# Mutations in a nanobody designed against antitoxin VapB45

The target was antitoxin VapB45 from Microcystis.

Target sequence: MESRIHIHPDICNGRPVIAGTRIPVQTVMEFLGAGDSIEEVLEEYPSLNREDIYACMQFAARLMANHYEVRKIA

Starting nanobody, numbered sequentially rather than by an antibody scheme: QLQLVESGGGLVQAGGSLRLSCTASGSADLMGWFRQGPGKEREFVAVIFVKSGPTYYVDSVKGRFTISRDNAKNTLYLQMNSLKSEDTAVYYCAALRFGDFMRAYWGKGTRVTVSS

In silico complex, binder last:
Amino acid sequence: MESRIHIHPDICNGRPVIAGTRIPVQTVMEFLGAGDSIEEVLEEYPSLNREDIYACMQFAARLMANHYEVRKIA
Amino acid sequence: QLQLVESGGGLVQAGGSLRLSCTASGSADLMGWFRQGPGKEREFVAVIFVKSGPTYYVDSVKGRFTISRDNAKNTLYLQMNSLKSEDTAVYYCAALRFGDFMRAYWGKGTRVTVSS
Repeated sequence: MESRIHIHPDICNGRPVIAGTRIPVQTVMEFLGAGDSIEEVLEEYPSLNREDIYACMQFAARLMANHYEVRKIA
Repeated sequence: QLQLVESGGGLVQAGGSLRLSCTASGSADLMGWFRQGPGKEREFVAVIFVKSGPTYYVDSVKGRFTISRDNAKNTLYLQMNSLKSEDTAVYYCAALRFGDFMRAYWGKGTRVTVSS
């Protein structure tokens, strides 16, 4: 599940993205935060699947627990 | 300045149920529950997207715990059924507001003890 999230300095300035795409995890989370359903996100980003969305949610949960790790990666 | 206040913790026998509440002083995009058992690191339990509703749980609580919210009361719940001794922990309410660096907020925790 975590392998679905890719962090590389040359991609989106090192922001976490969904592997194989340039779609930031934050973009997915912001759609869900604004009230869009998982189905609506998948319609907007057809290259993603439900497992990618769940990986974003798992990443967000880890961010809440260990938020300083994101700063260390940069 | 988002304040989170948990309640509902206590002593319960294994197999029992408990419902935790968390009242928030304002809005958040993502809310959830974490827990810290004796001598352990804080671990993720469950999250819910406040507006859209999707939920995600750690595998060890799937089918036993249910996260929900009451938007009118600005209150997050965790219904804990079929409790086990390994569920003994201080349970923390957490919230995330999206934006630059995704600011996180935490409550002080409520203690749950599951006796065997």

All structures and binding effects described here were predicted by computation, and none was measured in an experiment.

## Trial 1: D29N/S52A/P54A

D29N/S52A/P54A improved predicted binding over the starting design and was carried forward. Binder Ser52 had hydrogen-bonded to the backbone of target Leu32 and rested against Leu32 and Gly35. Ala52 gave up the bond but kept both neighbours. Binder Ala54 lay against target Ile38 and Met57 as the proline had, while binder Asn29, like the aspartate, only grazed target Gly33.

No new contact explained the gain. Removing a charge, sparing a hydroxyl from burial or relaxing the backbone could each have contributed.

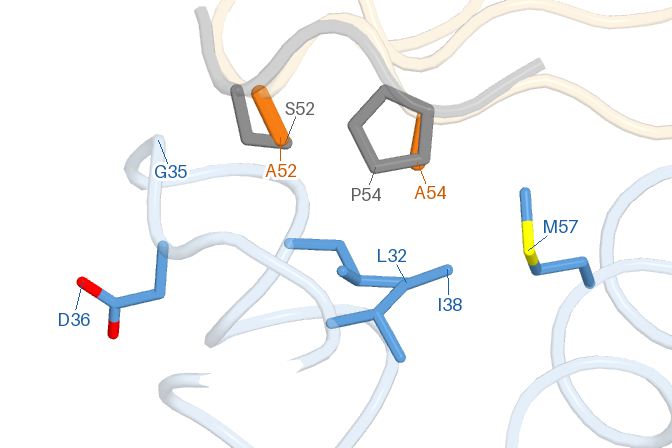
S52A and P54A are shown near target Leu32, Gly35, Ile38 and Met57, with old side chains gray, new ones orange and target residues blue. Only one of the repeated predictions is pictured each time, with dashes for its possible hydrogen bonds; the discussion ignores those that don't recur across predictions.

## Trial 2: T55R/A104V/Y105A

T55R/A104V/Y105A reduced predicted binding relative to the best design so far and was dropped. Binder Ala104 had sat against target His67, while binder Thr55 and Tyr105 had marginal contact with target Met57 and Arg71, respectively. The variant could not be placed reliably on the target, and the effects of an added charge, a branched side chain and a lost aromatic ring could not be separated.

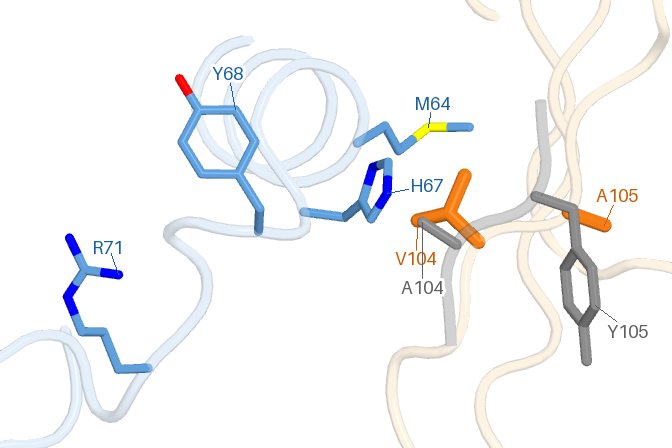
A104V and Y105A are shown with target Met64, His67, Tyr68 and Arg71.

## Trial 3: L96I

With L96I the modelled interface deteriorated sharply, so leucine stayed. Binder Leu96 had packed against target Met64, and the isoleucine variant had no dependable binding arrangement. The two side chains match in size and are similarly hydrophobic, but isoleucine branches closer to the backbone. This suggested that shape mattered here as well as nonpolar character.

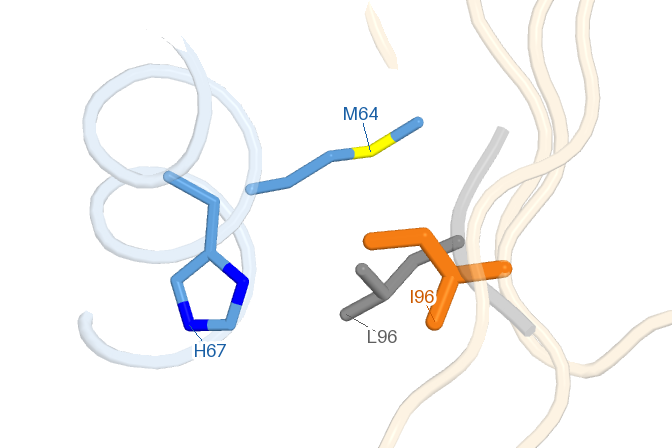
L96I is shown beside target Met64 and His67.

## Trial 4: K51S

K51S was expected to hurt binding greatly and was not kept. Binder Lys51 had leaned on target Ala34, whereas the serine variant's position on the target was uncertain. The lysine had no salt bridge to lose, so serine may simply have been too short to reach the alanine. A longer-range effect of removing the positive charge was also possible.

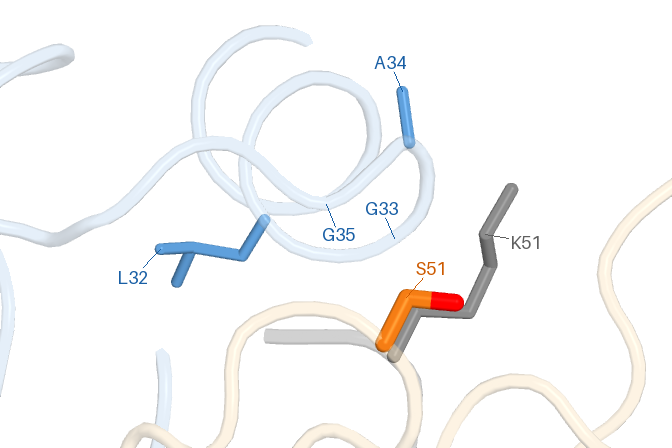
K51S is shown with target Leu32, Gly33, Ala34 and Gly35.

## Trial 5: A94M/A95M/Y105E

Predicted binding was strongly reduced by A94M/A95M/Y105E, and the set was discarded. Binder Ala94 had packed against target Met64, which binder Ala95 only brushed, and binder Tyr105 had just reached target Arg71. No trustworthy complex emerged, so nothing showed that Glu105 could pair with that arginine. Two long methionines may have crowded the space near Met64, but the glutamate could also have been responsible.

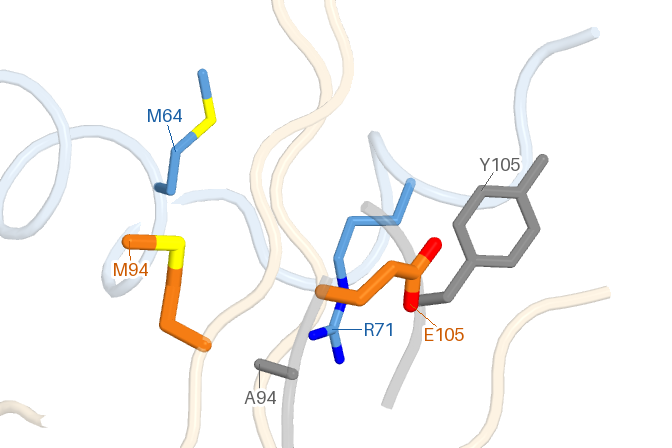
Y105E and A94M are shown with target Met64 and Arg71.

## Trial 6: A104V

A104V alone reduced predicted binding, and alanine was retained. Binder Ala104 had contacted target His67, but with valine the model did not settle on a complex. The mutation was therefore enough to cause a setback like that of trial 2, although this did not clear T55R or Y105A. In this background, the extra methyl groups were apparently hard to accommodate.

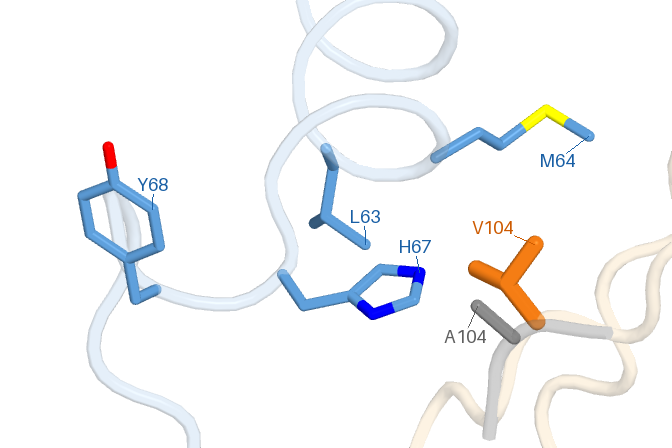
A104V is shown among target Leu63, Met64, His67 and Tyr68.

## Trial 7: F49L

The modelled interface deteriorated with F49L, which was set aside. Binder Phe49 had lain across target Leu32 and Met57, and the leucine variant gave no reliable contacts to compare. Leucine is still hydrophobic but is shorter and lacks a flat ring, so it probably spanned those two nonpolar side chains less well.

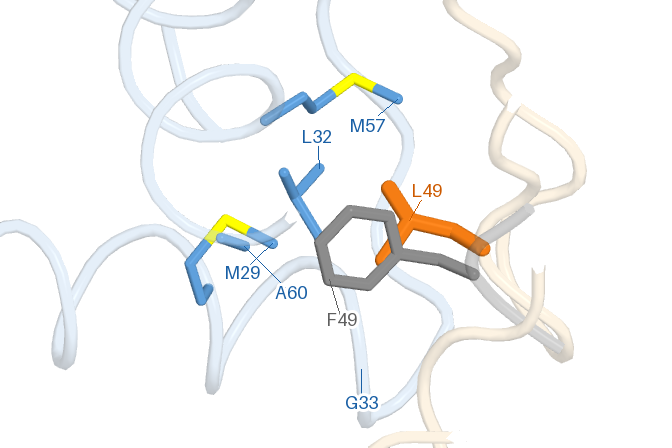
F49L is shown with target Met29, Leu32, Met57 and Ala60.

## Trial 8: G32T/Y56R/R103Q

G32T/Y56R/R103Q greatly reduced predicted binding and went no further. Binder Tyr56 had covered target Tyr54, Met57 and Gln58, while binder Gly32 and Arg103 had only skimmed target Met64 and His67, respectively. The variant's binding mode was unresolved. Exchanging a well-packed ring for a flexible, charged chain was a plausible cause, though the other two mutations could not be excluded.

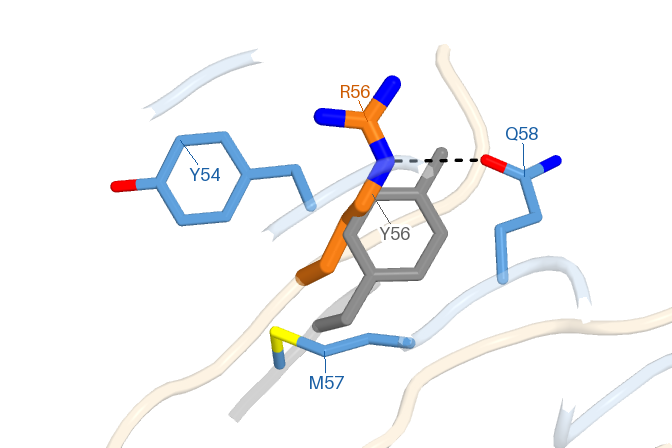
Y56R is shown beside target Tyr54, Met57 and Gln58.

## Trial 9: T55M/Y56H/A94V

T55M/Y56H/A94V was expected to hurt binding severely and was rejected. Binder Thr55 had been at the fringe of target Met57, binder Tyr56 against target Tyr54, Met57 and Gln58, and binder Ala94 against target Met64. The new contacts could not be assigned with confidence. The smaller, more polar histidine may have covered its patch poorly, or either enlarged side chain may have caused crowding.

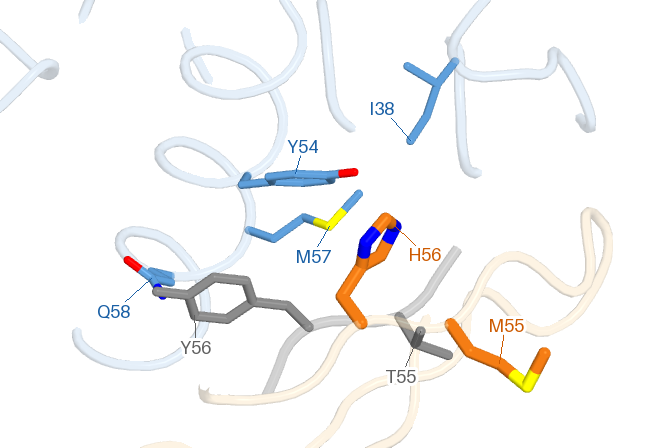
Y56H and T55M are shown with target Ile38, Tyr54, Met57 and Gln58.

## Trial 10: D100S/F101E/A104V

Predicted binding was essentially unchanged by D100S/F101E/A104V, so the trial 1 design remained the best so far. Binder positions 100 and 101 had no persistent target contact before or after. Binder Val104 rested on target Met64, where alanine had met His67, and binder Leu30 lost contact with target Ala60.

Valine had been unfavorable alone but was tolerated here. The changes at 100 and 101 may have let the loop adjust around it, in which case residues outside the interface influenced what fitted within it.

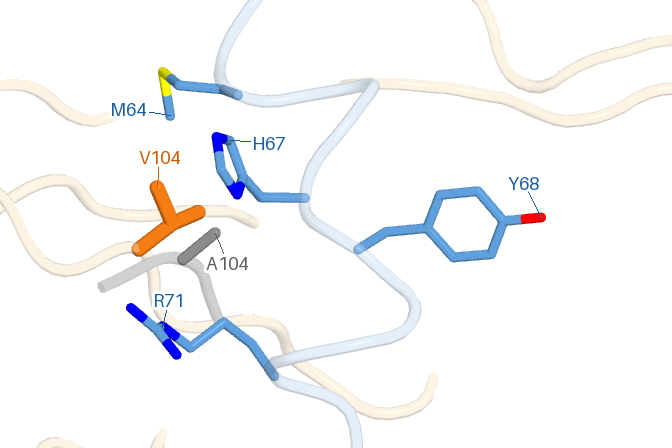
A104V is shown with target Met64, His67, Tyr68 and Arg71.

## Trial 11: L30V

With L30V the modelled interface improved greatly, giving a new best design so far. Binder Leu30 had pressed against target Ala60 and Met64, whereas Val30 scarcely reached Met64. Meanwhile, binder Phe49 and Leu96 both gained contact with target Ala60. The shorter side chain seemed to make room for its neighbours to close on the target helix, so giving up one residue's contacts may have bought a better overall fit.

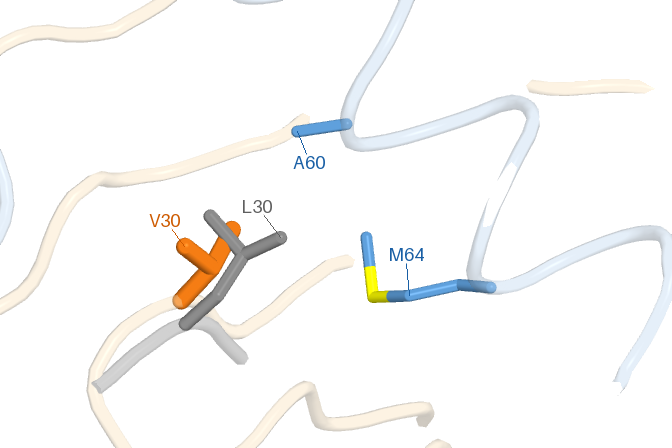
L30V is shown next to target Ala60 and Met64.

## Trial 12: A95M

A95M sharply reduced predicted binding and was not adopted. Binder Met95 made only the glancing contact with target Met64 that alanine had made, and neighbouring binder Ala94 lost its packing on Met64. The added bulk thus gained nothing at the interface and may have displaced the strand carrying both residues. It could also have contributed to the outcome of trial 5.

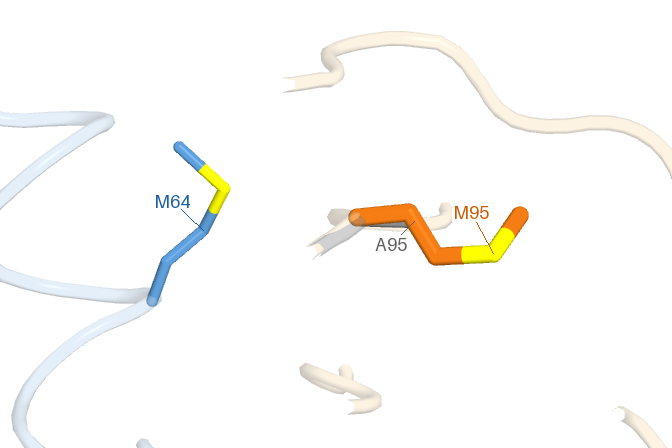
A95M is shown with target Met64.

## Trial 13: N29R/Y56L/F98D

The modelled interface deteriorated severely with N29R/Y56L/F98D, and none of the three was kept. Binder Phe98 had lain against target Met29 and Glu30, binder Tyr56 against target Tyr54, Met57 and Gln58, and binder Asn29 at the edge of target Gly33. No convincing complex was found for the variant. Aspartate may have been repelled by target Glu30, and leucine may have covered less than the tyrosine ring, but no mutation was isolated.

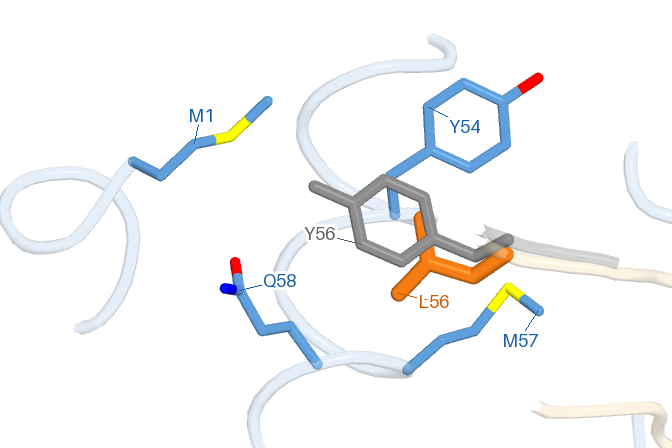
Y56L is shown with target Tyr54, Met57 and Gln58.

## Trial 14: V47L/F98L/M102N

V47L/F98L/M102N was expected to help binding, and all three joined the best design so far. Binder Val47 had hardly reached target Met57 and Met64, but the longer Leu47 packed against both and against Ala61. Binder Leu98 preserved the phenylalanine's contacts with target Met29 and Glu30.

Binder Met102 had rested on target Gln26 and Met29 and formed a hydrogen bond between its backbone and that of target Val70. Asn102 instead hydrogen-bonded to target Gln26, touched Leu63 and made a backbone hydrogen bond with His67. Elsewhere, binder Phe49, Ala54 and Ala94 lost contact with target Ala60, Met57 and Met64, respectively. Fuller nonpolar packing at 47 and a polar partner for Gln26 plausibly outweighed those losses, but the credit belonged to the set.

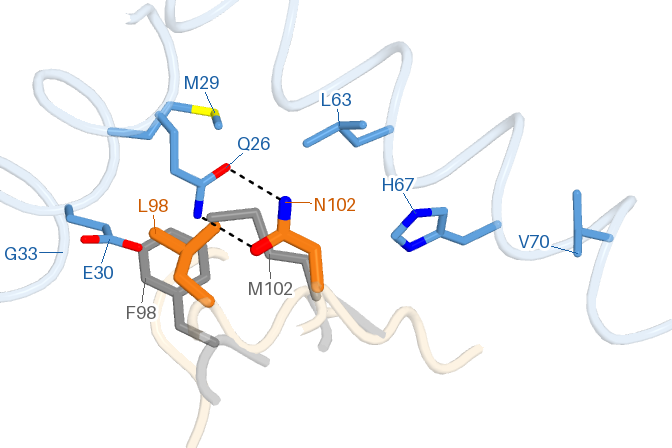
M102N and F98L are shown with target Gln26, Met29, Glu30, Leu63, His67 and Val70.

## Trial 15: L47N/K51D/R103Y

L47N/K51D/R103Y reduced predicted binding by a wide margin and was dropped. Binder Leu47 had contacted target Met57, Ala61 and Met64, binder Lys51 had met target Ala34, and binder Arg103 had sat near the similarly charged target Arg71. The variant had no reliable placement. Any relief of charge repulsion was perhaps outweighed by putting a polar amide on a hydrophobic patch and a short acid in place of lysine.

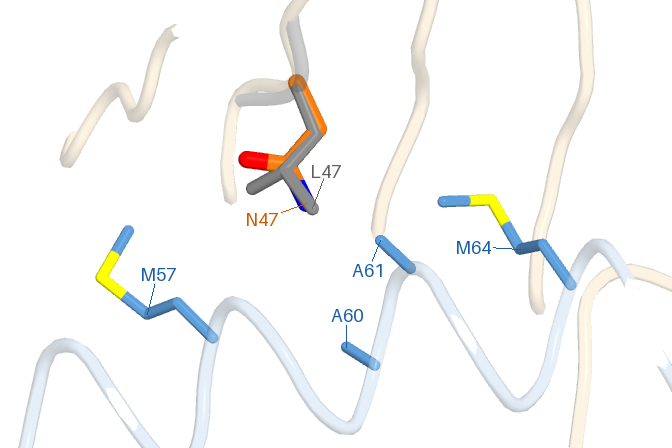
L47N is shown laid onto the earlier design's pose, with target Met57, Ala60, Ala61 and Met64.

## Trial 16: A104W

A104W was expected to hurt binding greatly, so alanine stayed. Binder Ala104 had fitted against target Met64 and His67, while Trp104 kept only Met64. Binder Leu47 also lost target Met64, and binder Leu96 lost target Ala60 and Leu63. In exchange, binder Asn29 hydrogen-bonded to the backbone of target Gly33 and binder Lys51 reached target Gly35. The bulky ring appeared to tilt the binder, trading central hydrophobic packing for contacts at the rim.

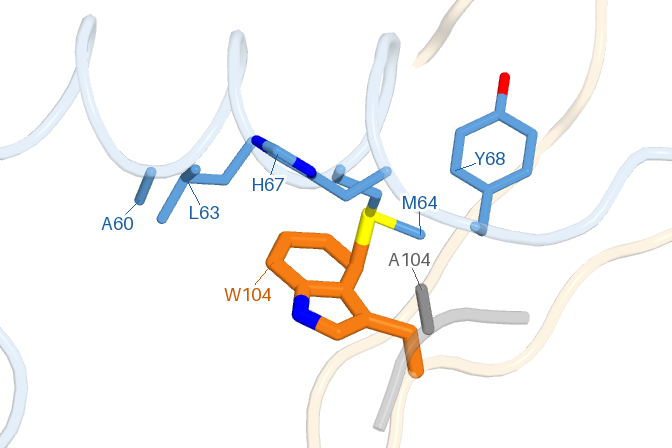
A104W is shown among target Ala60, Leu63, Met64, His67 and Tyr68.

## Trial 17: L47V/A52S/N102M

With L47V/A52S/N102M, which restored three starting residues, the modelled interface deteriorated steeply, and the reversions were discarded. Binder Val47 lost target Ala61 and only grazed Met57 and Met64. Binder Ser52 regained its hydrogen bond to the backbone of target Leu32 but stopped packing against that residue. Binder Met102 lay against target Gln26, Met29 and Leu63 without the asparagine's hydrogen bonds. The result supported Leu47, Ala52 and Asn102 as a group, without ranking them.

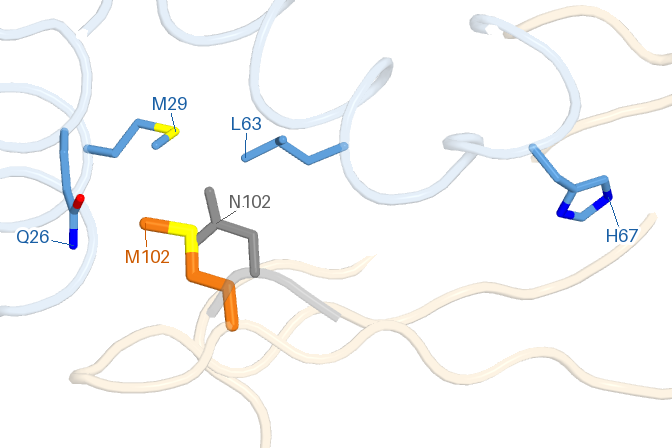
N102M is shown with target Gln26, Met29, Leu63 and His67.

## Trial 18: L47V/N102G/R103S

Predicted binding was reduced by L47V/N102G/R103S, which was not kept. Binder Val47 again had little contact with target Met57 and Met64, and binder Gly102 made no lasting contact. Binder Ser103 removed the positive charge near target Arg71 and brushed His67. Binder Phe49 and Ala54 regained target Ala60 and Met57, respectively, while binder Leu98 lost target Glu30. The recovered contacts and charge relief apparently did not repay the losses at 47 and 102.

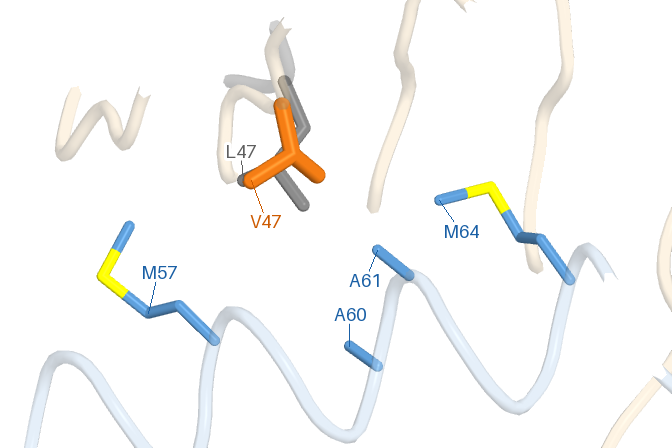
L47V is shown beside target Met57, Ala60, Ala61 and Met64.

## The final design

The best design overall came from trial 14 and carried D29N/L30V/V47L/S52A/P54A/F98L/M102N. Its predicted binding was greatly improved over the start, and its interface was modelled with confidence.

Final sequence: QLQLVESGGGLVQAGGSLRLSCTASGSANVMGWFRQGPGKEREFVALIFVKAGATYYVDSVKGRFTISRDNAKNTLYLQMNSLKSEDTAVYYCAALRLGDFNRAYWGKGTRVTVSS

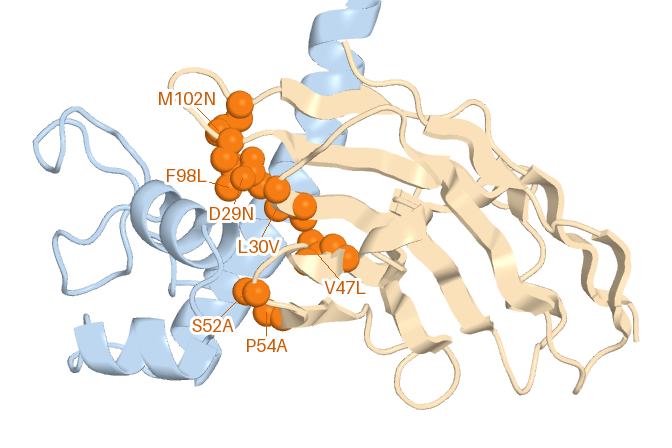
The whole final complex is shown with the target pale blue, the binder pale orange and the side chains that differ from the start as orange spheres.

## What VapB45 wants from a binder

The predictions favored a closely fitted hydrophobic surface along target Met57, Ala60, Ala61, Leu63 and Met64. Binder Leu47 and Leu96 supplied much of it, with Phe49 extending it to target Met29 and Leu32. Single mutations supported leucine over isoleucine at 96, phenylalanine over leucine at 49, valine over leucine at 30, and lysine over serine at 51, beside target Ala34. Binder Phe34, Arg42, Phe44 and Trp106 also contacted the target between Ala61 and Tyr68 but were never varied.

Evidence from combined mutations was less direct. It favored leucine at binder position 47, alanines at 52 and 54, and tyrosine at 56 against target Tyr54, Met57 and Gln58. It also favored a nonpolar residue at 98 and an asparagine at 102 able to hydrogen-bond with target Gln26.

The main thing to avoid in the predictions was excess bulk near target Met64, especially methionine at binder position 95 or tryptophan at 104. Alanine was the safest choice at 104, where valine was tolerated only alongside D100S/F101E. Sets that enlarged binder Ala94, replaced Tyr56, or put polar or charged residues at 47 or 98 were all predicted to bind far less well.